Recognition of a DUF2577 family protein by an antibody Fv

This site on a DUF2577 family protein from Eubacteriales mixes two kinds of chemistry. Its helices and strands present hydrocarbon side chains close to charged and polar ones, so a binder must cover the former while leaving the latter with partners or water. The structures and outcomes described here, and every inference about binding, come from computation rather than measurement.

Target sequence, possibly one domain of the protein: MEDNPYSSFWQAIRQEIAEQRIPANVTGTVTSAAPLKIKMGNIELDQNDVKVNALLRGDDALRLGDTVLMTPRGDQQLFYVLCKVVGA

Starting Fv: VH: QVQLVESGPEMRKPGESLKISCKTSGYTFTDSKLAWVRQLPGKGLQWMGIIDPGDSDTRYHPSVQGHVTMSTDSSLTTAYLQWSSLKASDTGIYYCARNGPSFPTNFTIHSWGQGTLVTVSS VL: DIQLTQSPDSLAVSLGERATINCKSSQSLLQSFFNLNGLAWYQHKSGQPPKLLFFWAYIRASGVSDRFSGSGSGTDFTLTIDNLQAEDVALYYCQHAFSFPLNFGQGTKLEIK

Here is the predicted structure of the unmutated complex.
């Protein structure tokens, strides 16, 4: 039985979350707005790796240097970018 | 089907220039980064660097920085590795290598060319 | 720069036995965001280009036999081949995917005893 490497990776992530070894949400930093690139630690995500909250447009669009909160969606093999986060 | 077809073997003398190529097919050229990996005589695999054909962002291993140039031509779906002045120590096999197209595979090599033998001797 | 040191440089193992190859990193490869390590293993048989066996230390690539397994965390990683077969004769390399440059280990030659 042949494993799909993408599915195996995302199953590992779901297991780490389910066992509470990592949080369900992660943060990233926007390193390019066009084309979109987001960095989580040493990991770089591009536009094929994310879906962005539709409200993050116009004045609220993602910009270089923004910190974002994301949630992994293993069922879709990507991350949802939920919101920007800033200091209060 | 993904294919990486490298140019044929090369014979050169020290000080000569050389440009070898890697023609890709079976995927969208700008979706995957391309690496070059060499194997020198009696040595293991050495990562030489990586280029993103989408924006030409290029990272070299320090040991080859300034000695080689990586480039791409998107209209030809081809990557290039180029020397302006070869050394005898450049003799070896040079593989072009396709990284996975997206996270989590985008920094591991999933497709390889057949290798180009480069021989540099007096 | 992160350096990878494999051990042993070569080993000979009898058919049907277990082969164990170690890879040691000069720095931790743990990506804490996922609690997973950015390390890959490759098999390089004579006359063929290399083949990916594992990435993220233990995630199996397509077409890789269940006899192979990857393990380890932080700085110490292991590739294990159970029930060794003649077709497993090859050079084996670890490579990290943590930060540029993405160095390989020096390689381990596996032979049949």
């Amino acid at each position: 039985m042949e494993d799909n490497p993408y599915s195996s990776f995302w199953q590992a992530i779901r297991q780490e979350i389910a066992e509470q070894r990592i949080p369900a949400n992660v943060t990233g930093t926007v390193t390019s707005a066009a084309p979109l690139k987001i960095k989580m630690g040493n990991i770089e995500l591009d536009q094929n790796d994310v879906k962005v909250n539709a409200l993050l447009r116009g004045d609220d669009a993602l910009r270089l240097g923004d910190t974002v909160l994301m949630t992994p969606r293993g069922d879709q093999q990507l991350f949802y970018v939920l919101c920007k986060v800033v200091g209060a | 089907q993904v294919q990486l077809v490298e140019s044929g073997p090369e014979m050169r003398k020290p000080g000569e220039s050389l440009k070898i190529s890697c023609k890709t097919s079976g995927y969208t050229f700008t979706d995957s980064k391309l690496a070059w990996v060499r194997q020198l005589p009696g040595k293991g695999l050495q990562w030489m660097g990586i280029i993103d054909p989408g924006d030409s962002d290029t990272r070299y291993h320090p040991s080859v920085q300034g000695h080689v140039t990586m480039s791409t031509d998107s209209s030809l779906t081809t990557a290039y590795l180029q020397w302006s002045s070869l050394k005898a120590s450049d003799t070896g096999i040079y593989y072009c290598a396709r990284n996975g197209p997206s996270f989590p595979t985008n920094f591991t090599i999933h497709s390889w060319g057949q290798g180009t033998l480069v021989t540099v001797s007096s | 720069d992160i350096q990878l040191t494999q051990s042993p440089d070569s080993l000979a193992v009898s058919l049907g036995e277990r082969a164990t190859i170690n890879c040691k990193s000069s720095q931790s490869l743990l990506q804490s965001f996922f609690n997973l390590n950015g390390l890959a293993w490759y098999q390089h048989k004579s006359g063929q280009p290399p083949k990916l066996l594992f990435f993220w230390a233990y995630i199996r690539a397509s077409g890789v036999s269940d006899r192979f397994s990857g393990s380890g965390s932080g700085t110490d990683f292991t590739l294990t081949i159970d029930n060794l077969q003649a077709e497993d004769v090859a050079l084996y390399y670890c490579q990290h995917a943590f930060s540029f440059p993405l160095n390989f280990g020096q390689g381990t030659k596996l032979e049949i005893k």

H: and L: mark the antibody's heavy and light chains, each numbered sequentially, and target residues have no prefix. Each mutant is made from and compared with the working design, the best found so far.

1. The mutant L:I59N is inferior by the score. The isoleucine, in CDR-L2, rests against helical S8 and F9, whereas asparagine yields no reliable pose. A polar amide is probably a poor cover for the phenyl ring of F9.

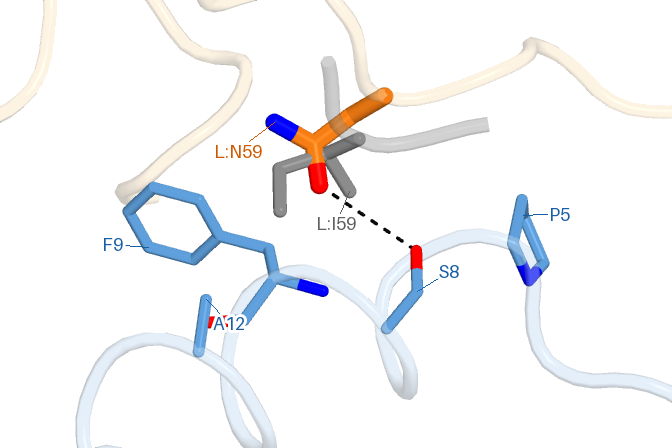
L:I59N near P5, S8, F9 and A12, with the old side chain gray, the new one orange and target residues blue. The close-ups each come from a single predicted structure, whose polar contacts are dashed; the description keeps to bonds found in a majority of the models.

2. With H:K33Y, in CDR-H1, the score is essentially unchanged. A hydrogen bond to E44 replaces the lysine's salt bridge, and L:F98 loses contact with N42. A neutral donor appears adequate for this carboxylate, but the working design keeps lysine.

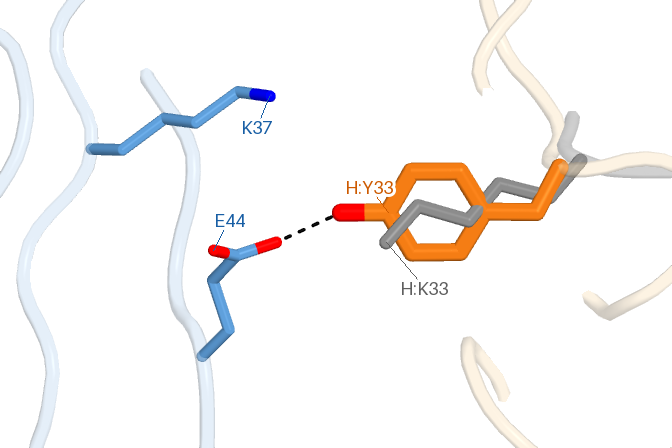
H:K33Y beside K37 and E44.

3. Together, H:S102R, L:A61Q and L:F98Y give a superior score, and all are carried forward. In CDR-H3, arginine trades serine's hydrogen bond to Y6 for glancing contacts with Y6, N48, D49 and Q77. The CDR-L2 glutamine only grazes P5, as alanine did. In CDR-L3, tyrosine preserves the packing against N42 and adds a hydrogen bond to it. This comparison cannot divide the credit.

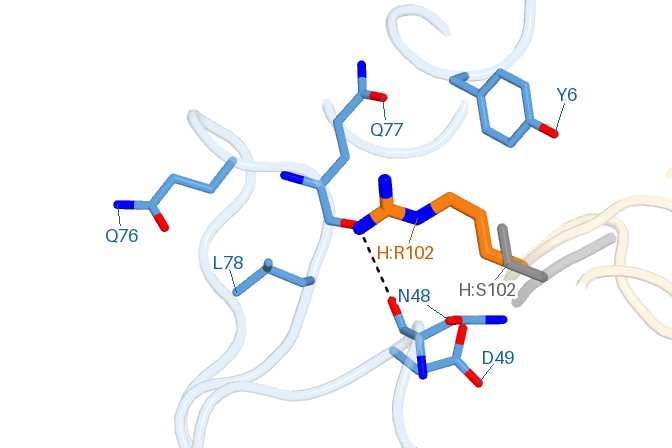
H:S102R near Y6, N48, D49 and Q77.

4. H:K33H proves far inferior. The lysine now only brushes D46, yet histidine leaves the complex without a dependable pose. The contacts do not explain this, and the earlier tolerance of tyrosine argues against lost charge as the sole cause.

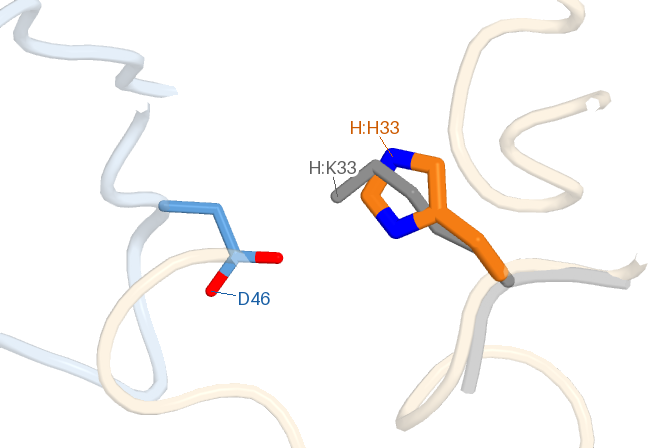
H:K33H near D46, with the mutant laid onto the earlier design's pose.

5. The score rates L:F33T superior, and it enters the working design. The CDR-L1 phenylalanine lay against M40 and G41. Threonine contacts V26 and M40, while L:L36 gains a contact with A12. A compact, branched side chain may let the loop settle more comfortably against these nonpolar residues.

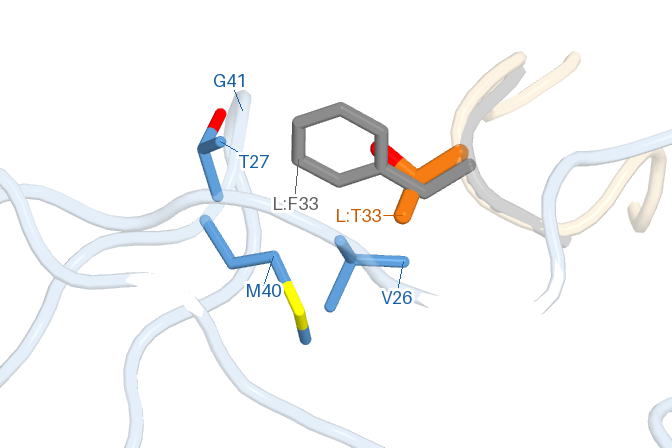
L:F33T beside V26, M40 and G41.

6. L:I59H is inferior by a wide margin. Isoleucine spans P5, S8 and F9 in the working design, but histidine gives no trustworthy placement. A flat, polar imidazole seems ill suited to replacing an aliphatic contact with this helix.

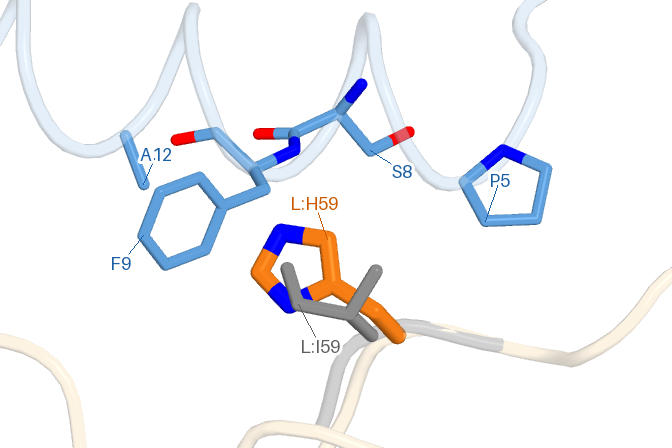
L:I59H near P5, S8 and F9, with the mutant laid onto the earlier design's pose.

7. For L:F34Y, the score is far inferior. This CDR-L1 phenylalanine sits among I13, M40, I43 and F79, and with tyrosine the pose becomes uncertain. The added hydroxyl probably crowds the hydrophobic cluster or gives up its water without finding a partner.

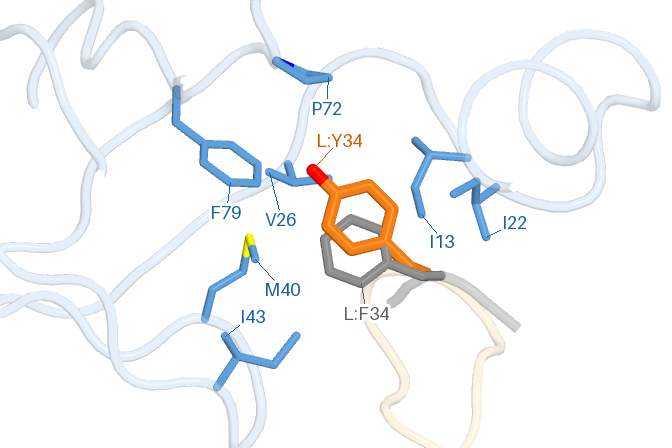
L:F34Y among I13, M40, I43 and F79.

8. H:P104V, in CDR-H3, scores as inferior. Valine covers Y6 and F9 just as proline does, H:R102 gains a salt bridge with D49, and L:F34 reaches F9. However, the H:D57 salt bridge to K37 disappears, as does the packing of H:D55 on P35 and H:F107 on E44. Proline may restrain the loop in a shape that supports these other contacts.

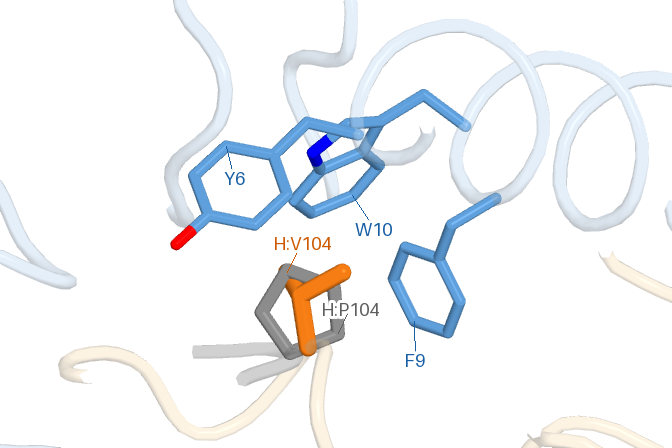
H:P104V against Y6, F9 and W10.

9. By the score, L:I59Y is much inferior to the working design. Isoleucine's contacts with P5, S8 and F9 give way to a complex that cannot be placed with confidence. Since an amide, an imidazole and a phenol all fare poorly, the position appears to prefer aliphatic character.

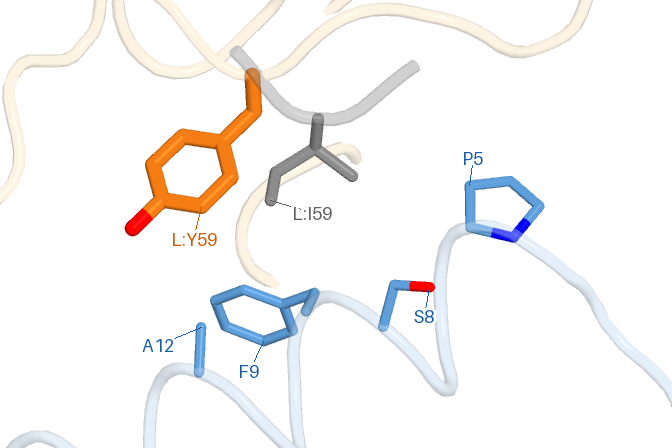
L:I59Y near P5, S8 and F9.

10. The isomeric mutation L:I59L yields an inferior score. Leucine retains S8 and F9 but misses P5. Meanwhile L:W56 loses I43, and H:K33 comes close to K37, a like charge. Hydrophobicity alone seems insufficient, and the position of isoleucine's branch probably matters too.

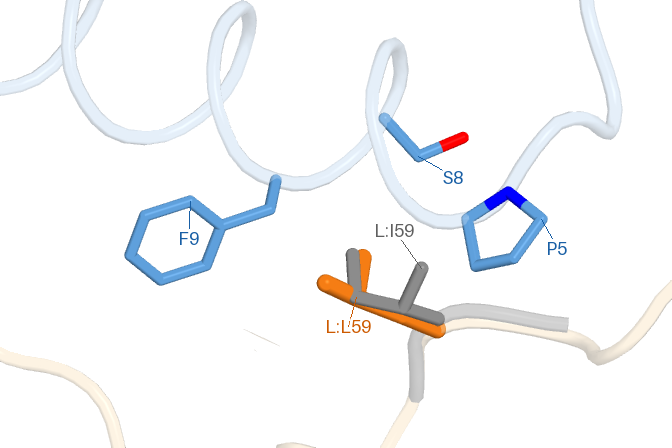
L:I59L beside P5, S8 and F9.

11. The triple reversion H:R102S, L:T33F and L:Y98F is inferior by the score. Arginine, which in the working design lies against Y6 and hydrogen-bonds to the Q77 backbone, becomes a serine that just skims Y6 and D49. L:F33 adds G41 to threonine's contacts with V26 and M40, while L:F98 all but leaves N42. The loss cannot be assigned to any one mutation.

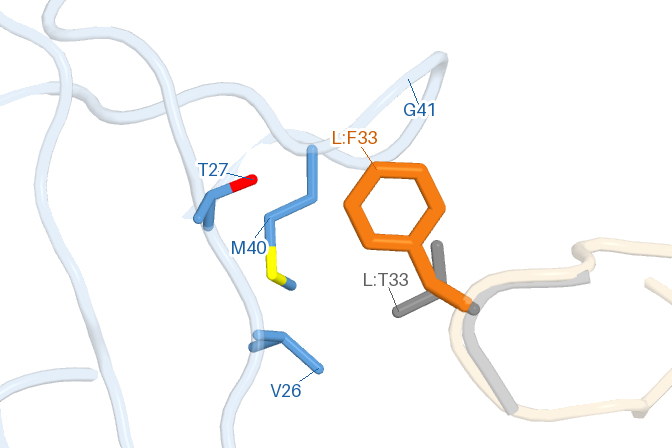
L:T33F beside V26, M40 and G41.

12. Made alone, H:R102S is inferior. The Y6 packing and Q77 hydrogen bond both vanish, leaving a marginal contact with D49. This isolates a contribution from arginine, whose long side chain can plausibly lie along an aromatic ring and still reach a backbone carbonyl.

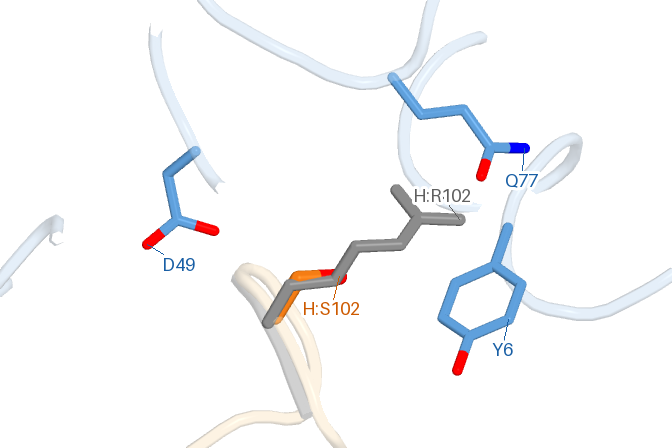
H:R102S near Y6, D49 and Q77.

13. The framework mutation L:F55Y makes the score far inferior. Tyrosine keeps phenylalanine's packing against P5 and adds a hydrogen bond to that residue's backbone. These contacts do not account for the loss, though the cost of burying a hydroxyl may outweigh the bond it forms.

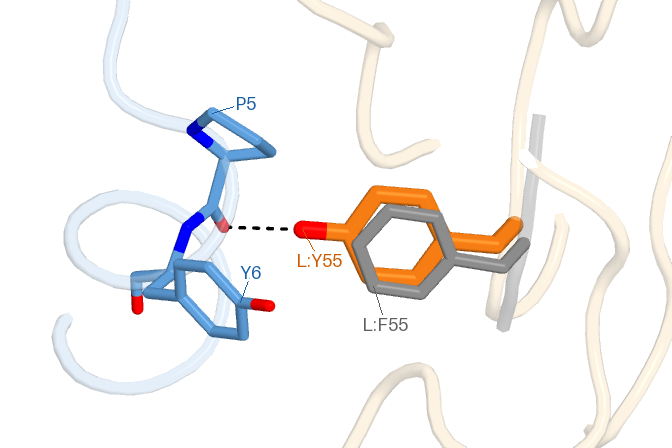
L:F55Y beside P5 and Y6.

14. Shortening a CDR-L1 side chain with L:Q31N gives a greatly inferior score. Asparagine still meets I43, as glutamine does, and adds a hydrogen bond to N42, with which L:Y98 also gains a backbone hydrogen bond. Nothing in these contacts explains the decline, a reminder that extra hydrogen bonds need not improve predicted binding.

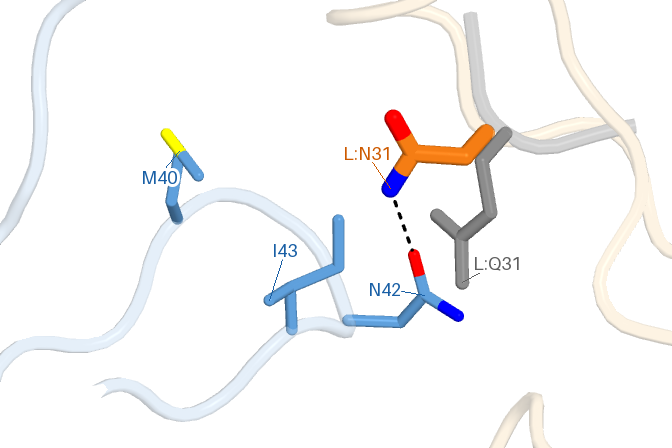
L:Q31N near M40, N42 and I43.

15. H:P101M comes out far inferior. This CDR-H3 proline scarcely meets Y6 and N48, yet methionine gives no convincing pose. With so little direct contact at stake, proline's role is more likely to be shaping the loop.

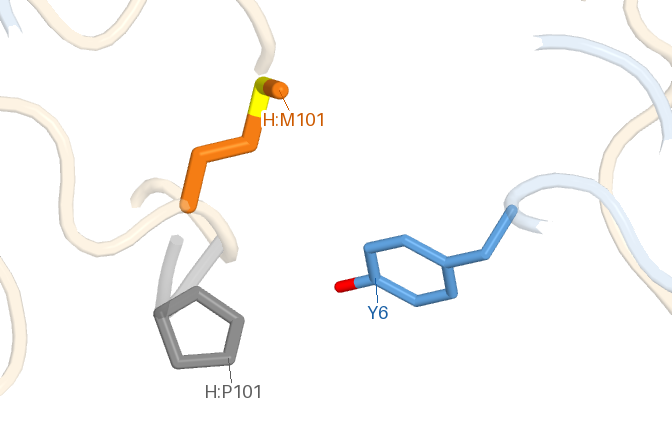
H:P101M near Y6, with the mutant laid onto the earlier design's pose.

16. The score for H:T105M is markedly inferior. The CDR-H3 threonine both packs against Y6 and hydrogen-bonds to it, while the methionine mutant has no well-defined pose. A longer side chain without a hydroxyl presumably cannot reproduce that close pairing.

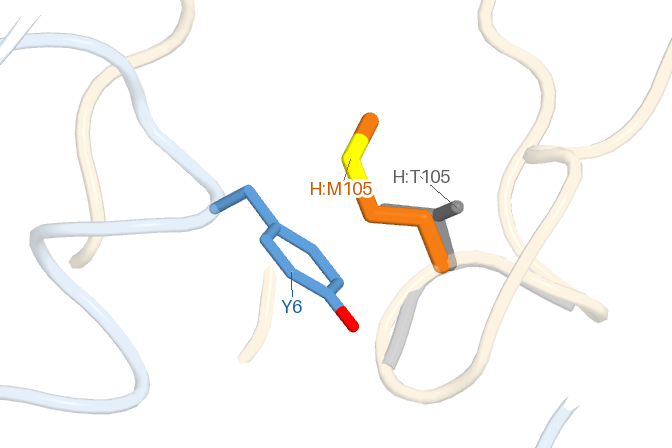
H:T105M beside Y6.

17. L:Q31Y ranks as inferior by the score. Tyrosine extends glutamine's I43 contact to N42, and L:Y98 gains a backbone hydrogen bond to N42. The heavy chain, however, loses the contacts of H:D55 with P35, H:D57 with K37 and H:F107 with E44. The ring may shift the Fv, although that would not explain asparagine's larger penalty.

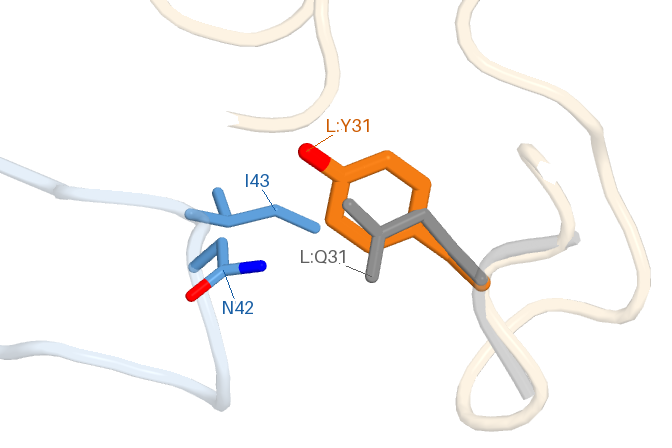
L:Q31Y against N42 and I43.

18. L:F34L is superior by the score and is retained. Leucine keeps I13, M40 and I43 but gives up F79, and H:D55 no longer packs against P35. Fewer contacts do not themselves explain a gain. Taken with the tyrosine result, the outcome suggests that this cluster favors a nonpolar side chain of moderate size.

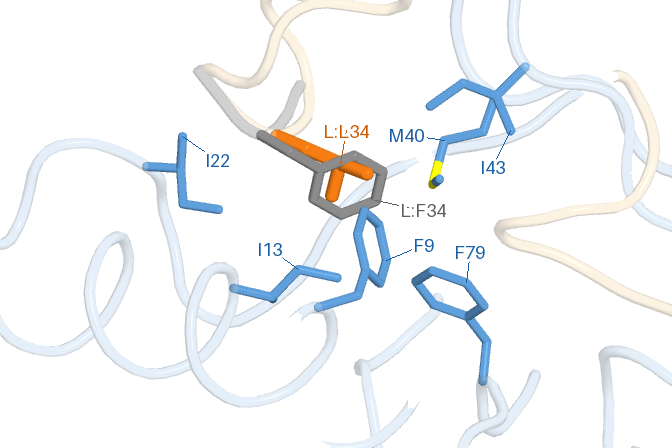
L:F34L among I13, M40, I43 and F79.

The best design overall carries H:S102R, L:F33T, L:F34L, L:A61Q and L:F98Y. It is far superior to the start by the score, and its predicted interface is moderately confident. The separate contributions of L:A61Q and L:F98Y remain unknown.

Final Fv: VH: QVQLVESGPEMRKPGESLKISCKTSGYTFTDSKLAWVRQLPGKGLQWMGIIDPGDSDTRYHPSVQGHVTMSTDSSLTTAYLQWSSLKASDTGIYYCARNGPRFPTNFTIHSWGQGTLVTVSS VL: DIQLTQSPDSLAVSLGERATINCKSSQSLLQSTLNLNGLAWYQHKSGQPPKLLFFWAYIRQSGVSDRFSGSGSGTDFTLTIDNLQAEDVALYYCQHAYSFPLNFGQGTKLEIK

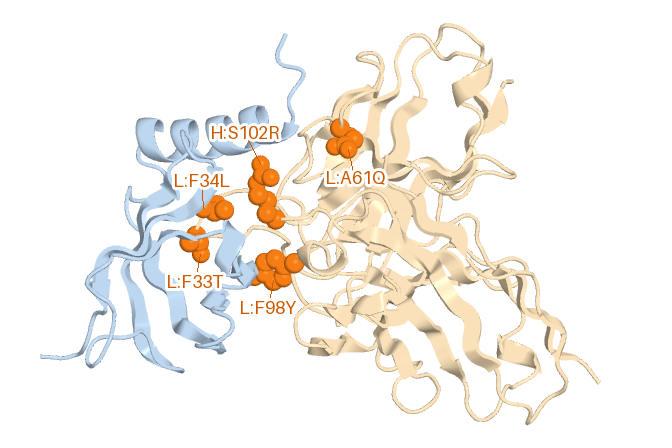
The whole final complex, with the target pale blue, the binder pale orange and side chains that differ from the start as orange spheres.

For this target, the predictions favor closely fitted nonpolar contacts with suitably placed polar partners. H:F103, never varied here, lies among F9, W10, I43, L45 and F79 and makes a backbone hydrogen bond with D49. Around Y6, the preferred residues are a long arginine at H:102 that reaches Q77, proline at H:101 and H:104, and a small hydrogen-bonding threonine at H:105.

On the light chain, the models favor threonine at L:33 against V26 and M40, leucine at L:34 against I13, M40 and I43, phenylalanine at L:55 against P5, and isoleucine at L:59 across P5, S8 and F9. L:L36 and L:W56 help cover F9, and glutamine is preferred at L:31 beside I43. The final model also pairs H:D55 and H:D57 with K37, H:R59 with E44, L:N35 with E16 and L:Y98 with N42, although none of these pairings is tested alone.

The predictions disfavor an added hydroxyl at L:34 or L:55, polar or aromatic residues and even leucine at L:59, histidine at H:33, and replacement of the CDR-H3 prolines or H:T105. A mutation that preserves packing or adds a hydrogen bond can still weaken predicted binding, so it is best judged across the whole interface.